Side-chain swaps in a minibinder against PilZ

The target is the pilus assembly protein PilZ from Methylobacterium, possibly a single domain of it: MVFVLGERSAMDTERRRQRRDDAFKTGTLFFAEGRQCADCLVWNLSMFGAMLEVEDDTEVSNSGRFICERLYADRAYRMIWRDGRKLGIEFED

The starting binder has 84 residues: SSEFLKNLSFLDYLLMEGAVAEKRGEAKDAIEKMLAFAKAQPRPDQKMIQAAEEALRFADQNDDAGLDEFVDKGEDYLYDLKHQ

The site has two parts. Binder helix 1 lies across target strands bearing M51, I80, W81, D83, K86 and E90. Binder helix 4 faces an arginine-rich helical stretch of the target (R8, D12, R15, R16) and a loop carrying M47 and F48.

All structures and binding outcomes here are computed, not measured. Each variant is made from the reference, the best design so far, and its swaps carry forward only if it improves on that design.

1. On this prediction, Y13H with F58L would make binding stronger. Binder H13 keeps the tyrosine's contacts with target M51, W81, D83 and K86, including the hydrogen bond to D83, and adds a hydrogen bond to K86. Imidazole can both donate and accept, which plausibly suits this acid and base pair. Binder position 58, in helix 3, makes no steady target contact, though its contribution cannot be separated. This variant becomes the reference.

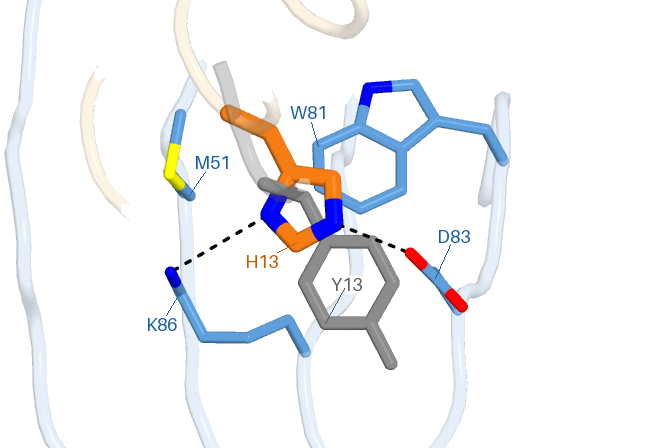
Y13H beside target M51, W81, D83 and K86, with the old side chain gray, the new one orange and target residues blue. In every panel, a dashed line is a polar contact in that particular model; some don't hold up in repeat predictions, and the text doesn't count them.

2. Judged against the reference, M16Q with L78F confers diminished predicted binding. Binder Q16 still meets target M51 but trades W43 for R20, while binder F78 sits against target F48 as the leucine did. Binder H13 loses its hydrogen bond to target K86. A polar amide may be a poorer partner for this greasy patch than methionine.

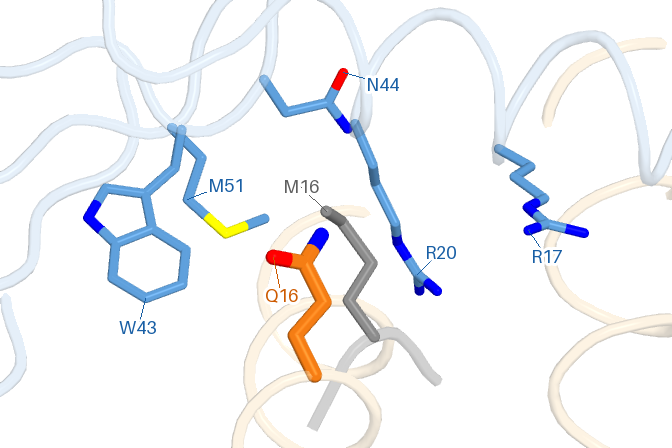
M16Q with target R17, R20, W43, N44 and M51.

3. The combination V71I, K73F and Y79W is predicted to weaken the interaction. In helix 4, binder V71 rested against target R16, whereas I71 only grazes R19. Binder F73 finds target V4, L5 and R8, and binder W79 keeps the contact with target M47. The pose shifts and new salt bridges form, so the contacts do not readily explain the decline.

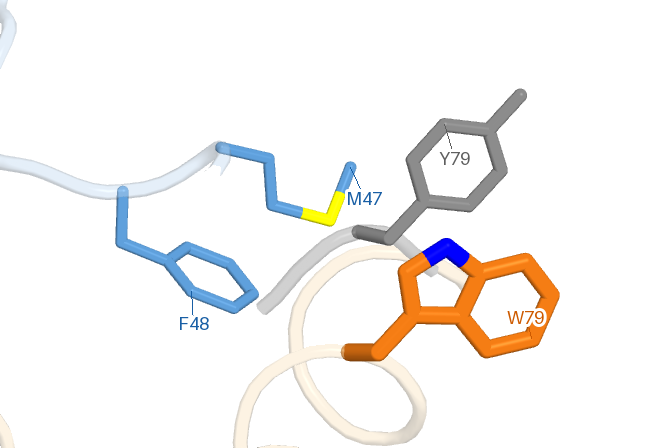
Y79W with target M47 and F48.

4. The S9N, D12H and E17K variant is expected to associate far less readily than the reference. It cannot be placed reliably on the target. In the reference, binder S9 hydrogen-bonds to target W81, and binder D12 and E17 pair with target R16 and K86. Removing one negative charge and reversing another probably sits badly with these basic partners.

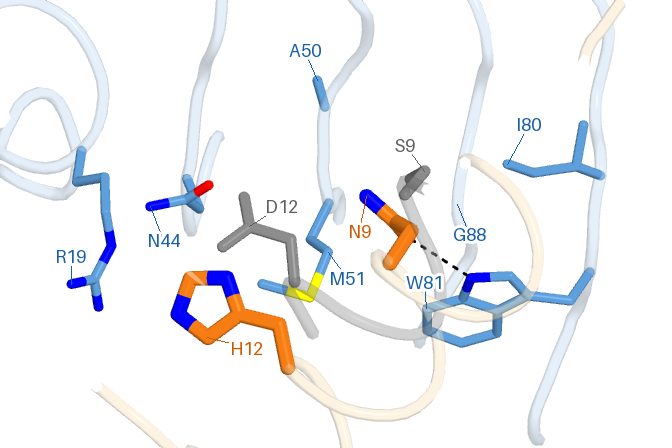
S9N and D12H with target R19, N44, A50, M51, I80, W81 and G88.

5. D68E, D72Y and K73F together would strengthen binding in the model. Binder E68 keeps the salt bridge to target R16. Binder D72 also paired with R16, but lay close to the like charge of target D12. Y72 removes that repulsion, lies against target D12, R15, R16 and R19, and makes a backbone hydrogen bond with R15. Binder F73 meets target R8, where the lysine had no steady partner.

The pose shifts: binder E75 and D76 gain salt bridges to target R15, and binder D12 leaves target R16 and N44 for R19. Aromatic rings stack well with arginine, which may explain the gain, although K73F also appeared in the unsuccessful variant 3. This is the new reference.

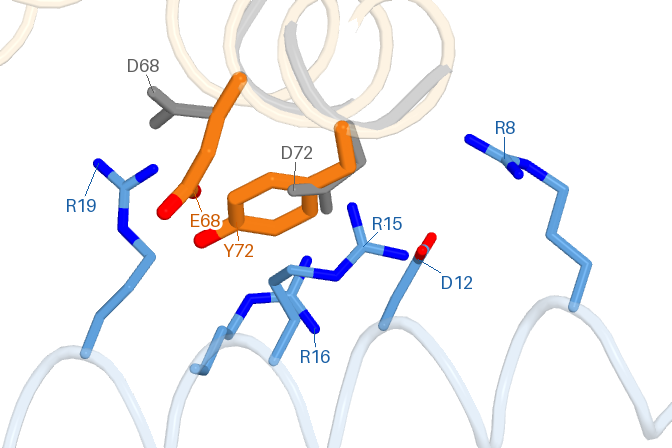
D72Y and D68E with target R8, D12, R15, R16 and R19, the old binder laid onto the new pose.

6. Compared with the reference, L5F with Y72L lowers predicted binding. Binder F5 keeps the leucine's contacts with target F48, I80 and E90 and adds G49. Binder L72 loses target R19 and the backbone hydrogen bond with R15, and binder H13 loses its bond to target K86. Leucine may cover the arginines less well than a flat ring.

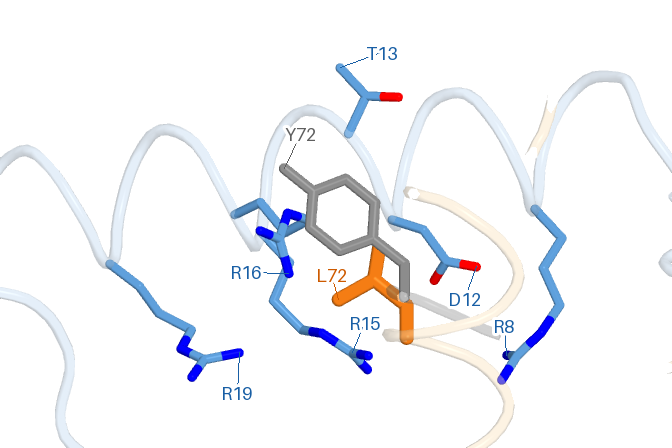
Y72L with target R8, D12, T13, R15, R16 and R19.

7. The set L5H, F73D and L78W is predicted to weaken the interaction greatly. Binder H5 gains a hydrogen bond to target E90 but loses I80, binder D73 lets go of target R8, and binder W78 stays on target F48. The pose shifts, costing polar contacts at binder D12, H13 and Y72. The new bond seems poor compensation for these losses.

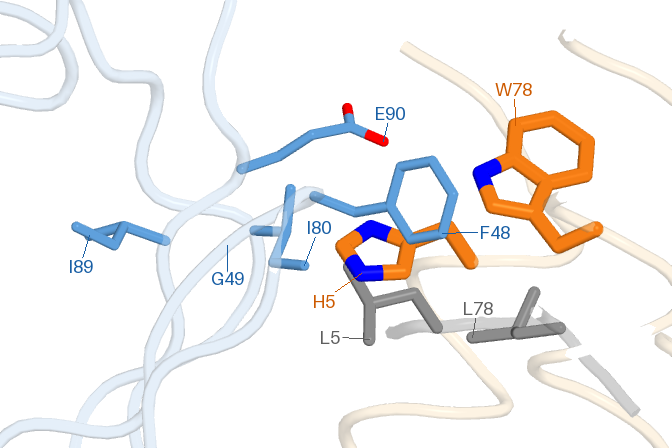
L5H and L78W with target F48, G49, I80, I89 and E90.

8. The E68R, Y72H and D76G variant is expected to associate much less readily. All three positions lose steady contact with the target, and the pose shifts. The salt bridges from binder E68 to target R16 and from binder D76 to target R8 and R15 go, along with the tyrosine's packing. Helix 4 becomes more positive opposite a row of arginines, and glycine may also loosen it.

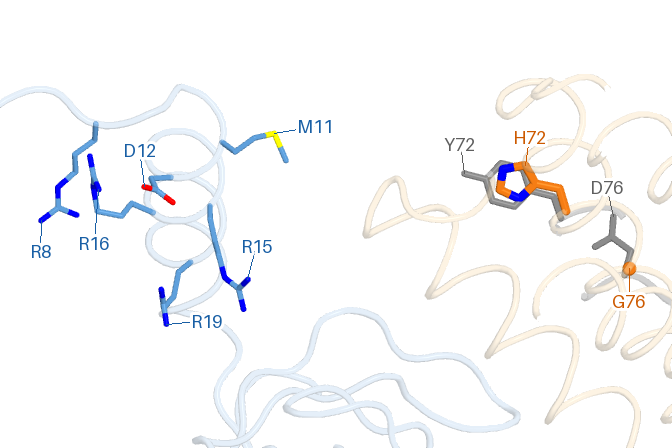
Y72H and D76G with target R8, M11, D12, R15, R16 and R19.

9. On this prediction, S2L with H13N would make binding far weaker. The binder adopts a different pose, with L2 against target D39, C40, L41 and E55, and N13 hydrogen-bonded to target R17. Leucine cannot reproduce the serine's hydrogen bonds to target R78 and E90, and asparagine lacks the ring that met target W81. Either loss could unseat helix 1.

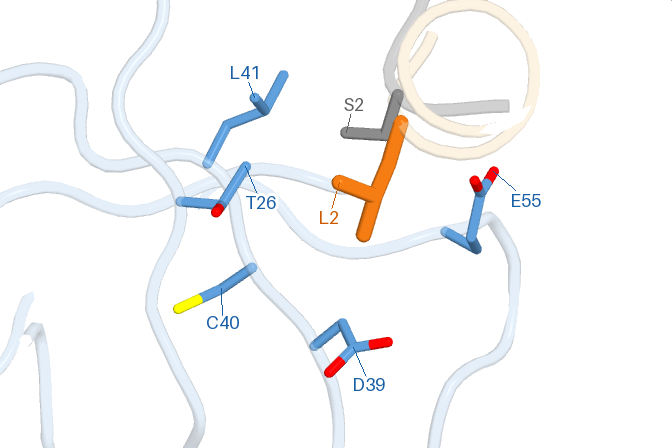
S2L with target T26, D39, C40, L41 and E55, the old binder laid onto the new pose.

10. Judged against the reference, L5Y, M16L and E69Q confer greatly diminished predicted binding. No dependable binding arrangement emerges. In the reference, binder L5 fits against target F48, I80 and E90, binder M16 meets target M51, and binder E69 only brushes target R8 and R16. Crowding by the tyrosine is one possible cause, but the swaps cannot be separated.

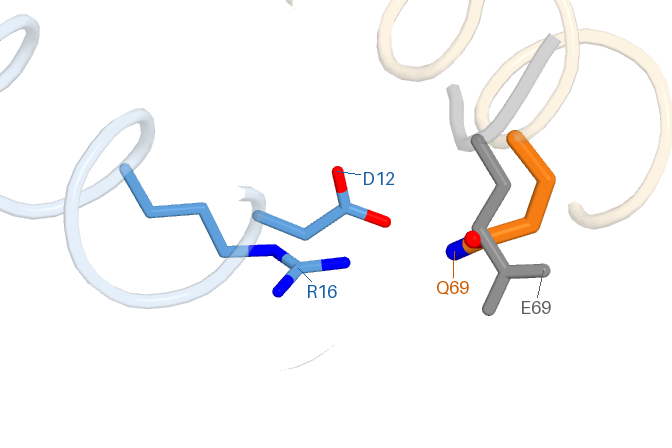
E69Q with target D12 and R16, the variant laid onto the earlier design's pose.

11. S9Y with D76Q is predicted to weaken the interaction sharply. The model again finds no convincing placement. Tyrosine may be too large for the space where binder S9 bonds to target W81, and glutamine lacks the charge that paired binder D76 with target R8 and R15.

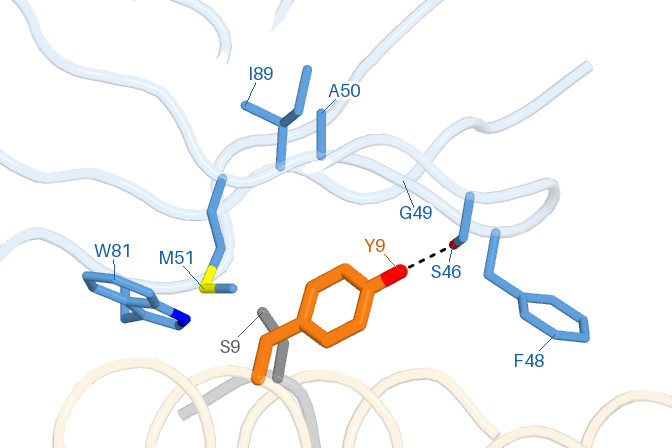
S9Y with target S46, F48, G49, A50, M51, W81 and I89.

12. The G25P and A51M variant is expected to associate more readily than the reference. Neither binder position, in helices 2 and 3 respectively, has a steady target contact before or after, and binder E68 loses its salt bridge to target R16. The contacts do not explain the gain, which might arise within the binder's own fold. This variant becomes the reference.

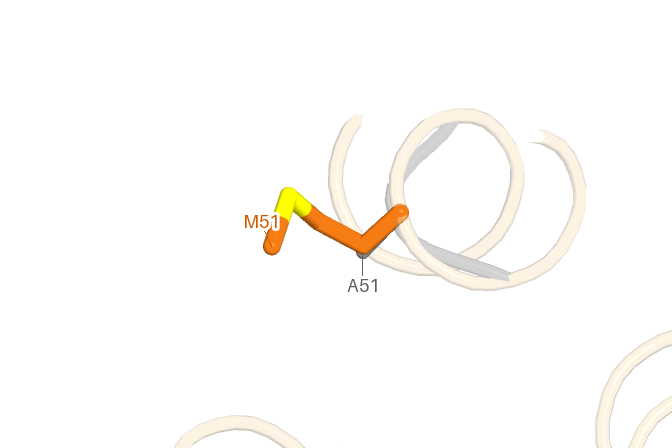
Binder swap A51M, with no target residue close enough to be drawn.

13. E75D with D76E would make binding far weaker in the model. Binder D75 loses the glutamate's salt bridges to target R15 and R19, while binder E76 keeps R15 but loses R8. The pose shifts and binder Y72 loses part of its hold. Net charge is unchanged, which suggests that the reach of each acid matters.

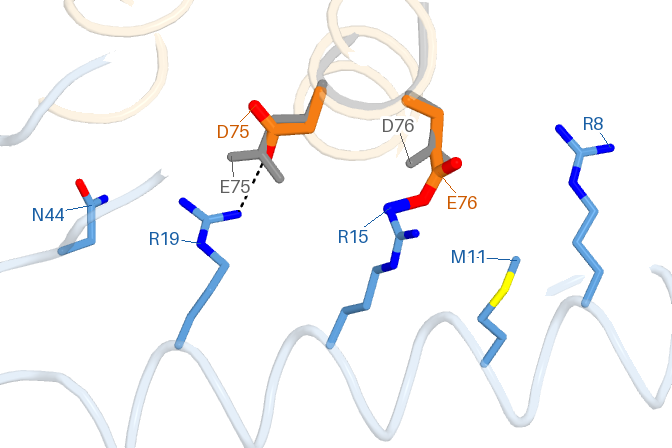
E75D and D76E with target R8, M11, R15, R19 and N44.

14. Relative to the reference, L5F, S9H and E75G greatly reduce predicted binding. Binder F5 adds target G49, and binder H9 keeps the hydrogen bond to target W81 while reaching A50, M51 and G88. But binder G75 cannot pair with target R15 or R19, the pose shifts, and binder D12 and H13 lose contacts. The extra bulk may displace helix 1 more than anchor it.

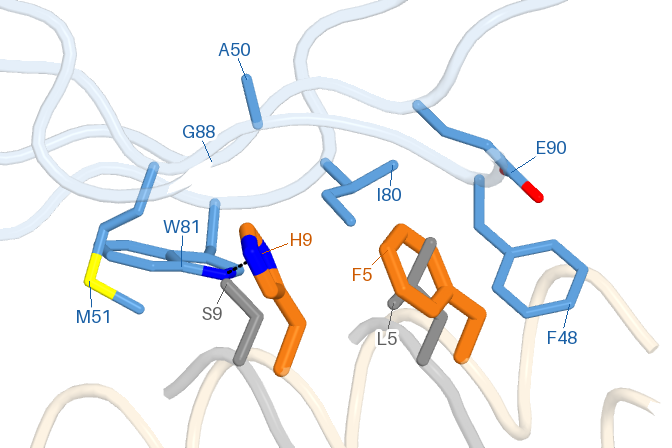
S9H and L5F with target F48, A50, M51, I80, W81, G88 and E90.

15. The set K6R, F73V and L78T is predicted to weaken the interaction severely. Binder R6 keeps its contact with target I80 and bonds to that residue's backbone, but approaches the like charge of target R78. Binder V73 trades target R8 for F3, and binder T78 offers target F48 less nonpolar surface. Repulsion and thinner packing may both contribute.

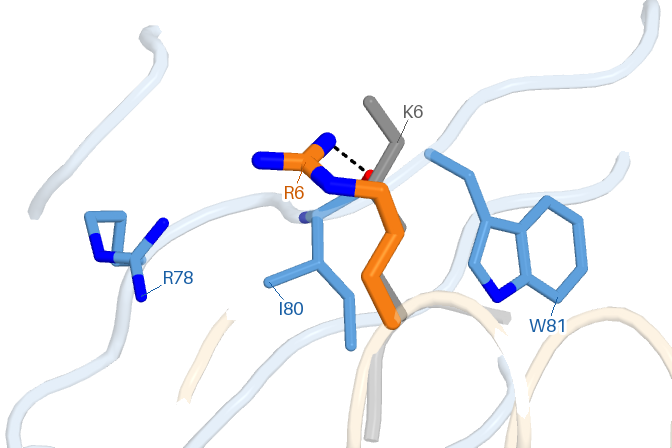
K6R with target R78, I80 and W81.

16. The E69P and D76S variant is expected to associate far less readily. Binder E69 only skimmed target R8, but proline may distort helix 4. Binder S76 gives up the salt bridges to target R8 and R15. Binder S9, D12 and H13 also lose contacts, so the disturbance appears to reach helix 1.

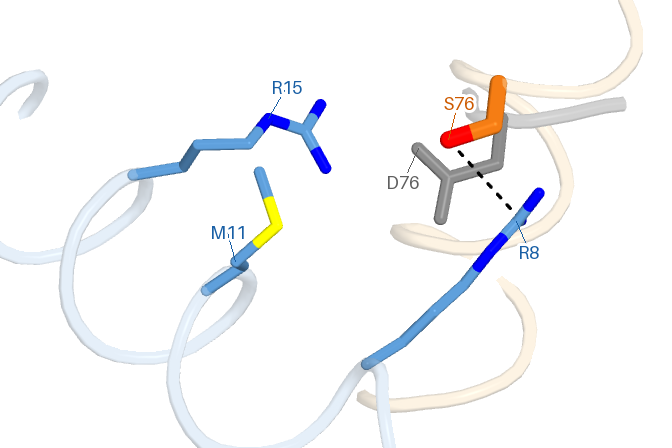
D76S with target R8, M11 and R15.

17. On this prediction, M16V with E17D would leave binding about the same. Binder V16 keeps target M51 and trades N44 for W43, while binder D17 preserves the salt bridge to target K86. A smaller hydrophobe and a shorter acid appear sufficient here. The reference stays.

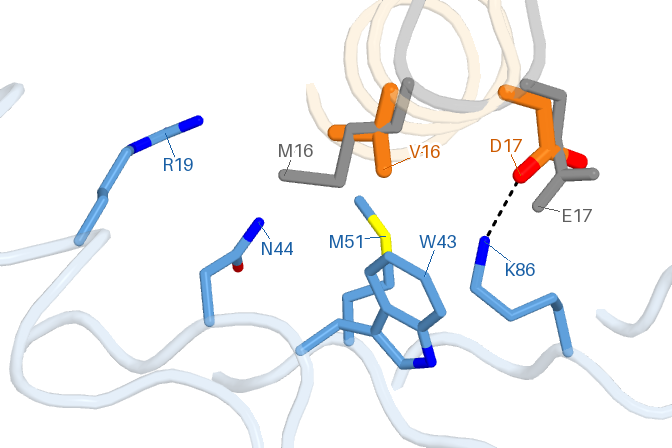
M16V and E17D with target R19, W43, N44, M51 and K86.

18. Judged against the reference, F10M with E75D confers much poorer predicted binding. Binder M10 still meets target W81, though without an aromatic ring. Binder D75 again misses target R15 and R19 and only grazes F48. The parallel with variant 13 points to the shortened acid, although F10M may contribute.

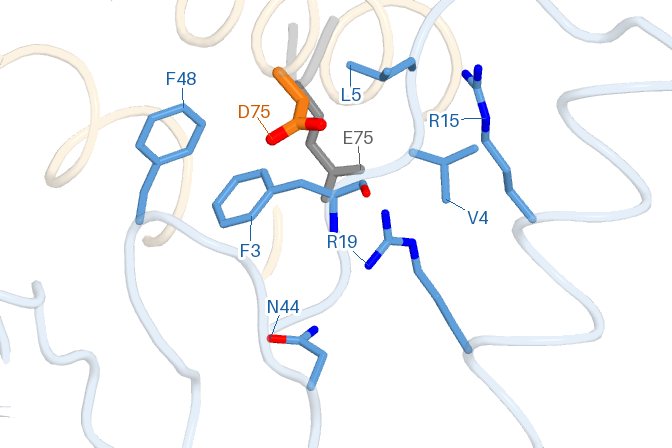
E75D with target F3, V4, L5, R15, R19, N44 and F48.

19. F73D with D76Q is predicted to weaken the interaction. Both binder positions lose target R8, and Q76 also loses R15. Nearby, binder Y72 and E75 lose their polar contacts with target R15, suggesting that these helix 4 residues support one another. The decline is milder than in variant 11, which hints that S9Y added to that loss.

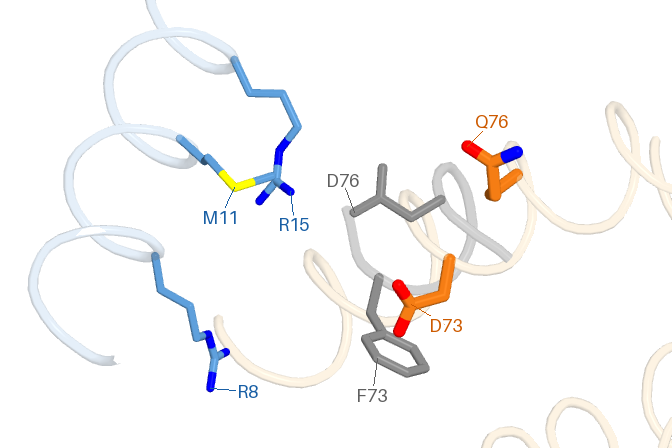
D76Q and F73D with target R8, M11 and R15.

The best design overall is variant 12, which carries Y13H, G25P, A51M, F58L, D68E, D72Y and K73F. It is predicted to bind far better than the start, with a confidently modelled interface.

Its sequence is: SSEFLKNLSFLDHLLMEGAVAEKRPEAKDAIEKMLAFAKAQPRPDQKMIQMAEEALRLADQNDDAGLEEFVYFGEDYLYDLKHQ

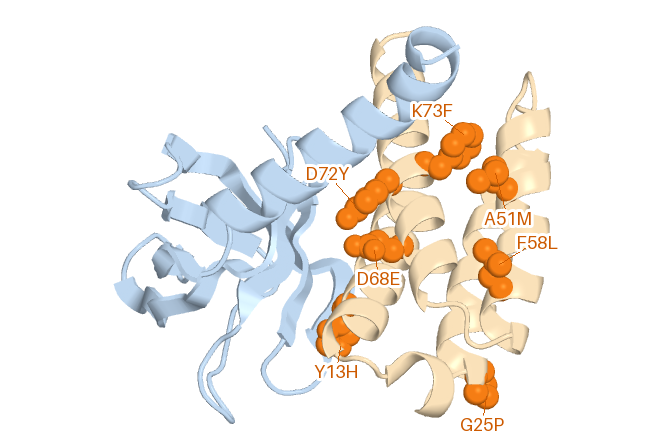
The final complex, with the target pale blue, the binder pale orange and side chains that differ from the start as orange spheres.

Because every variant combines swaps, the preferences at single positions are inferences. On helix 1, the predictions favor serine at 2 for target R78 and E90, leucine at 5 for target F48 and I80, a small serine at 9 and phenylalanine at 10 for target W81, and histidine at 13 for target D83 and K86. Binder position 16 suits methionine or valine against target M51. Acids at 12 and 17 pair with target R19 and K86, and either acid appears to serve at 17.

On helix 4, the predictions favor rings and precisely placed acids against the target's arginines: tyrosine at 72 across R15, R16 and R19, phenylalanine at 73 on R8, glutamate at 75 for R15 and R19, and aspartate at 76 for R8 and R15. Binder L78 and Y79 cover target F48 and M47. The predictions disfavor larger side chains at 5 and 9, added positive charge facing the target's basic residues, proline or glycine within helix 4, and any change to the charge or length of the acids at 75 and 76.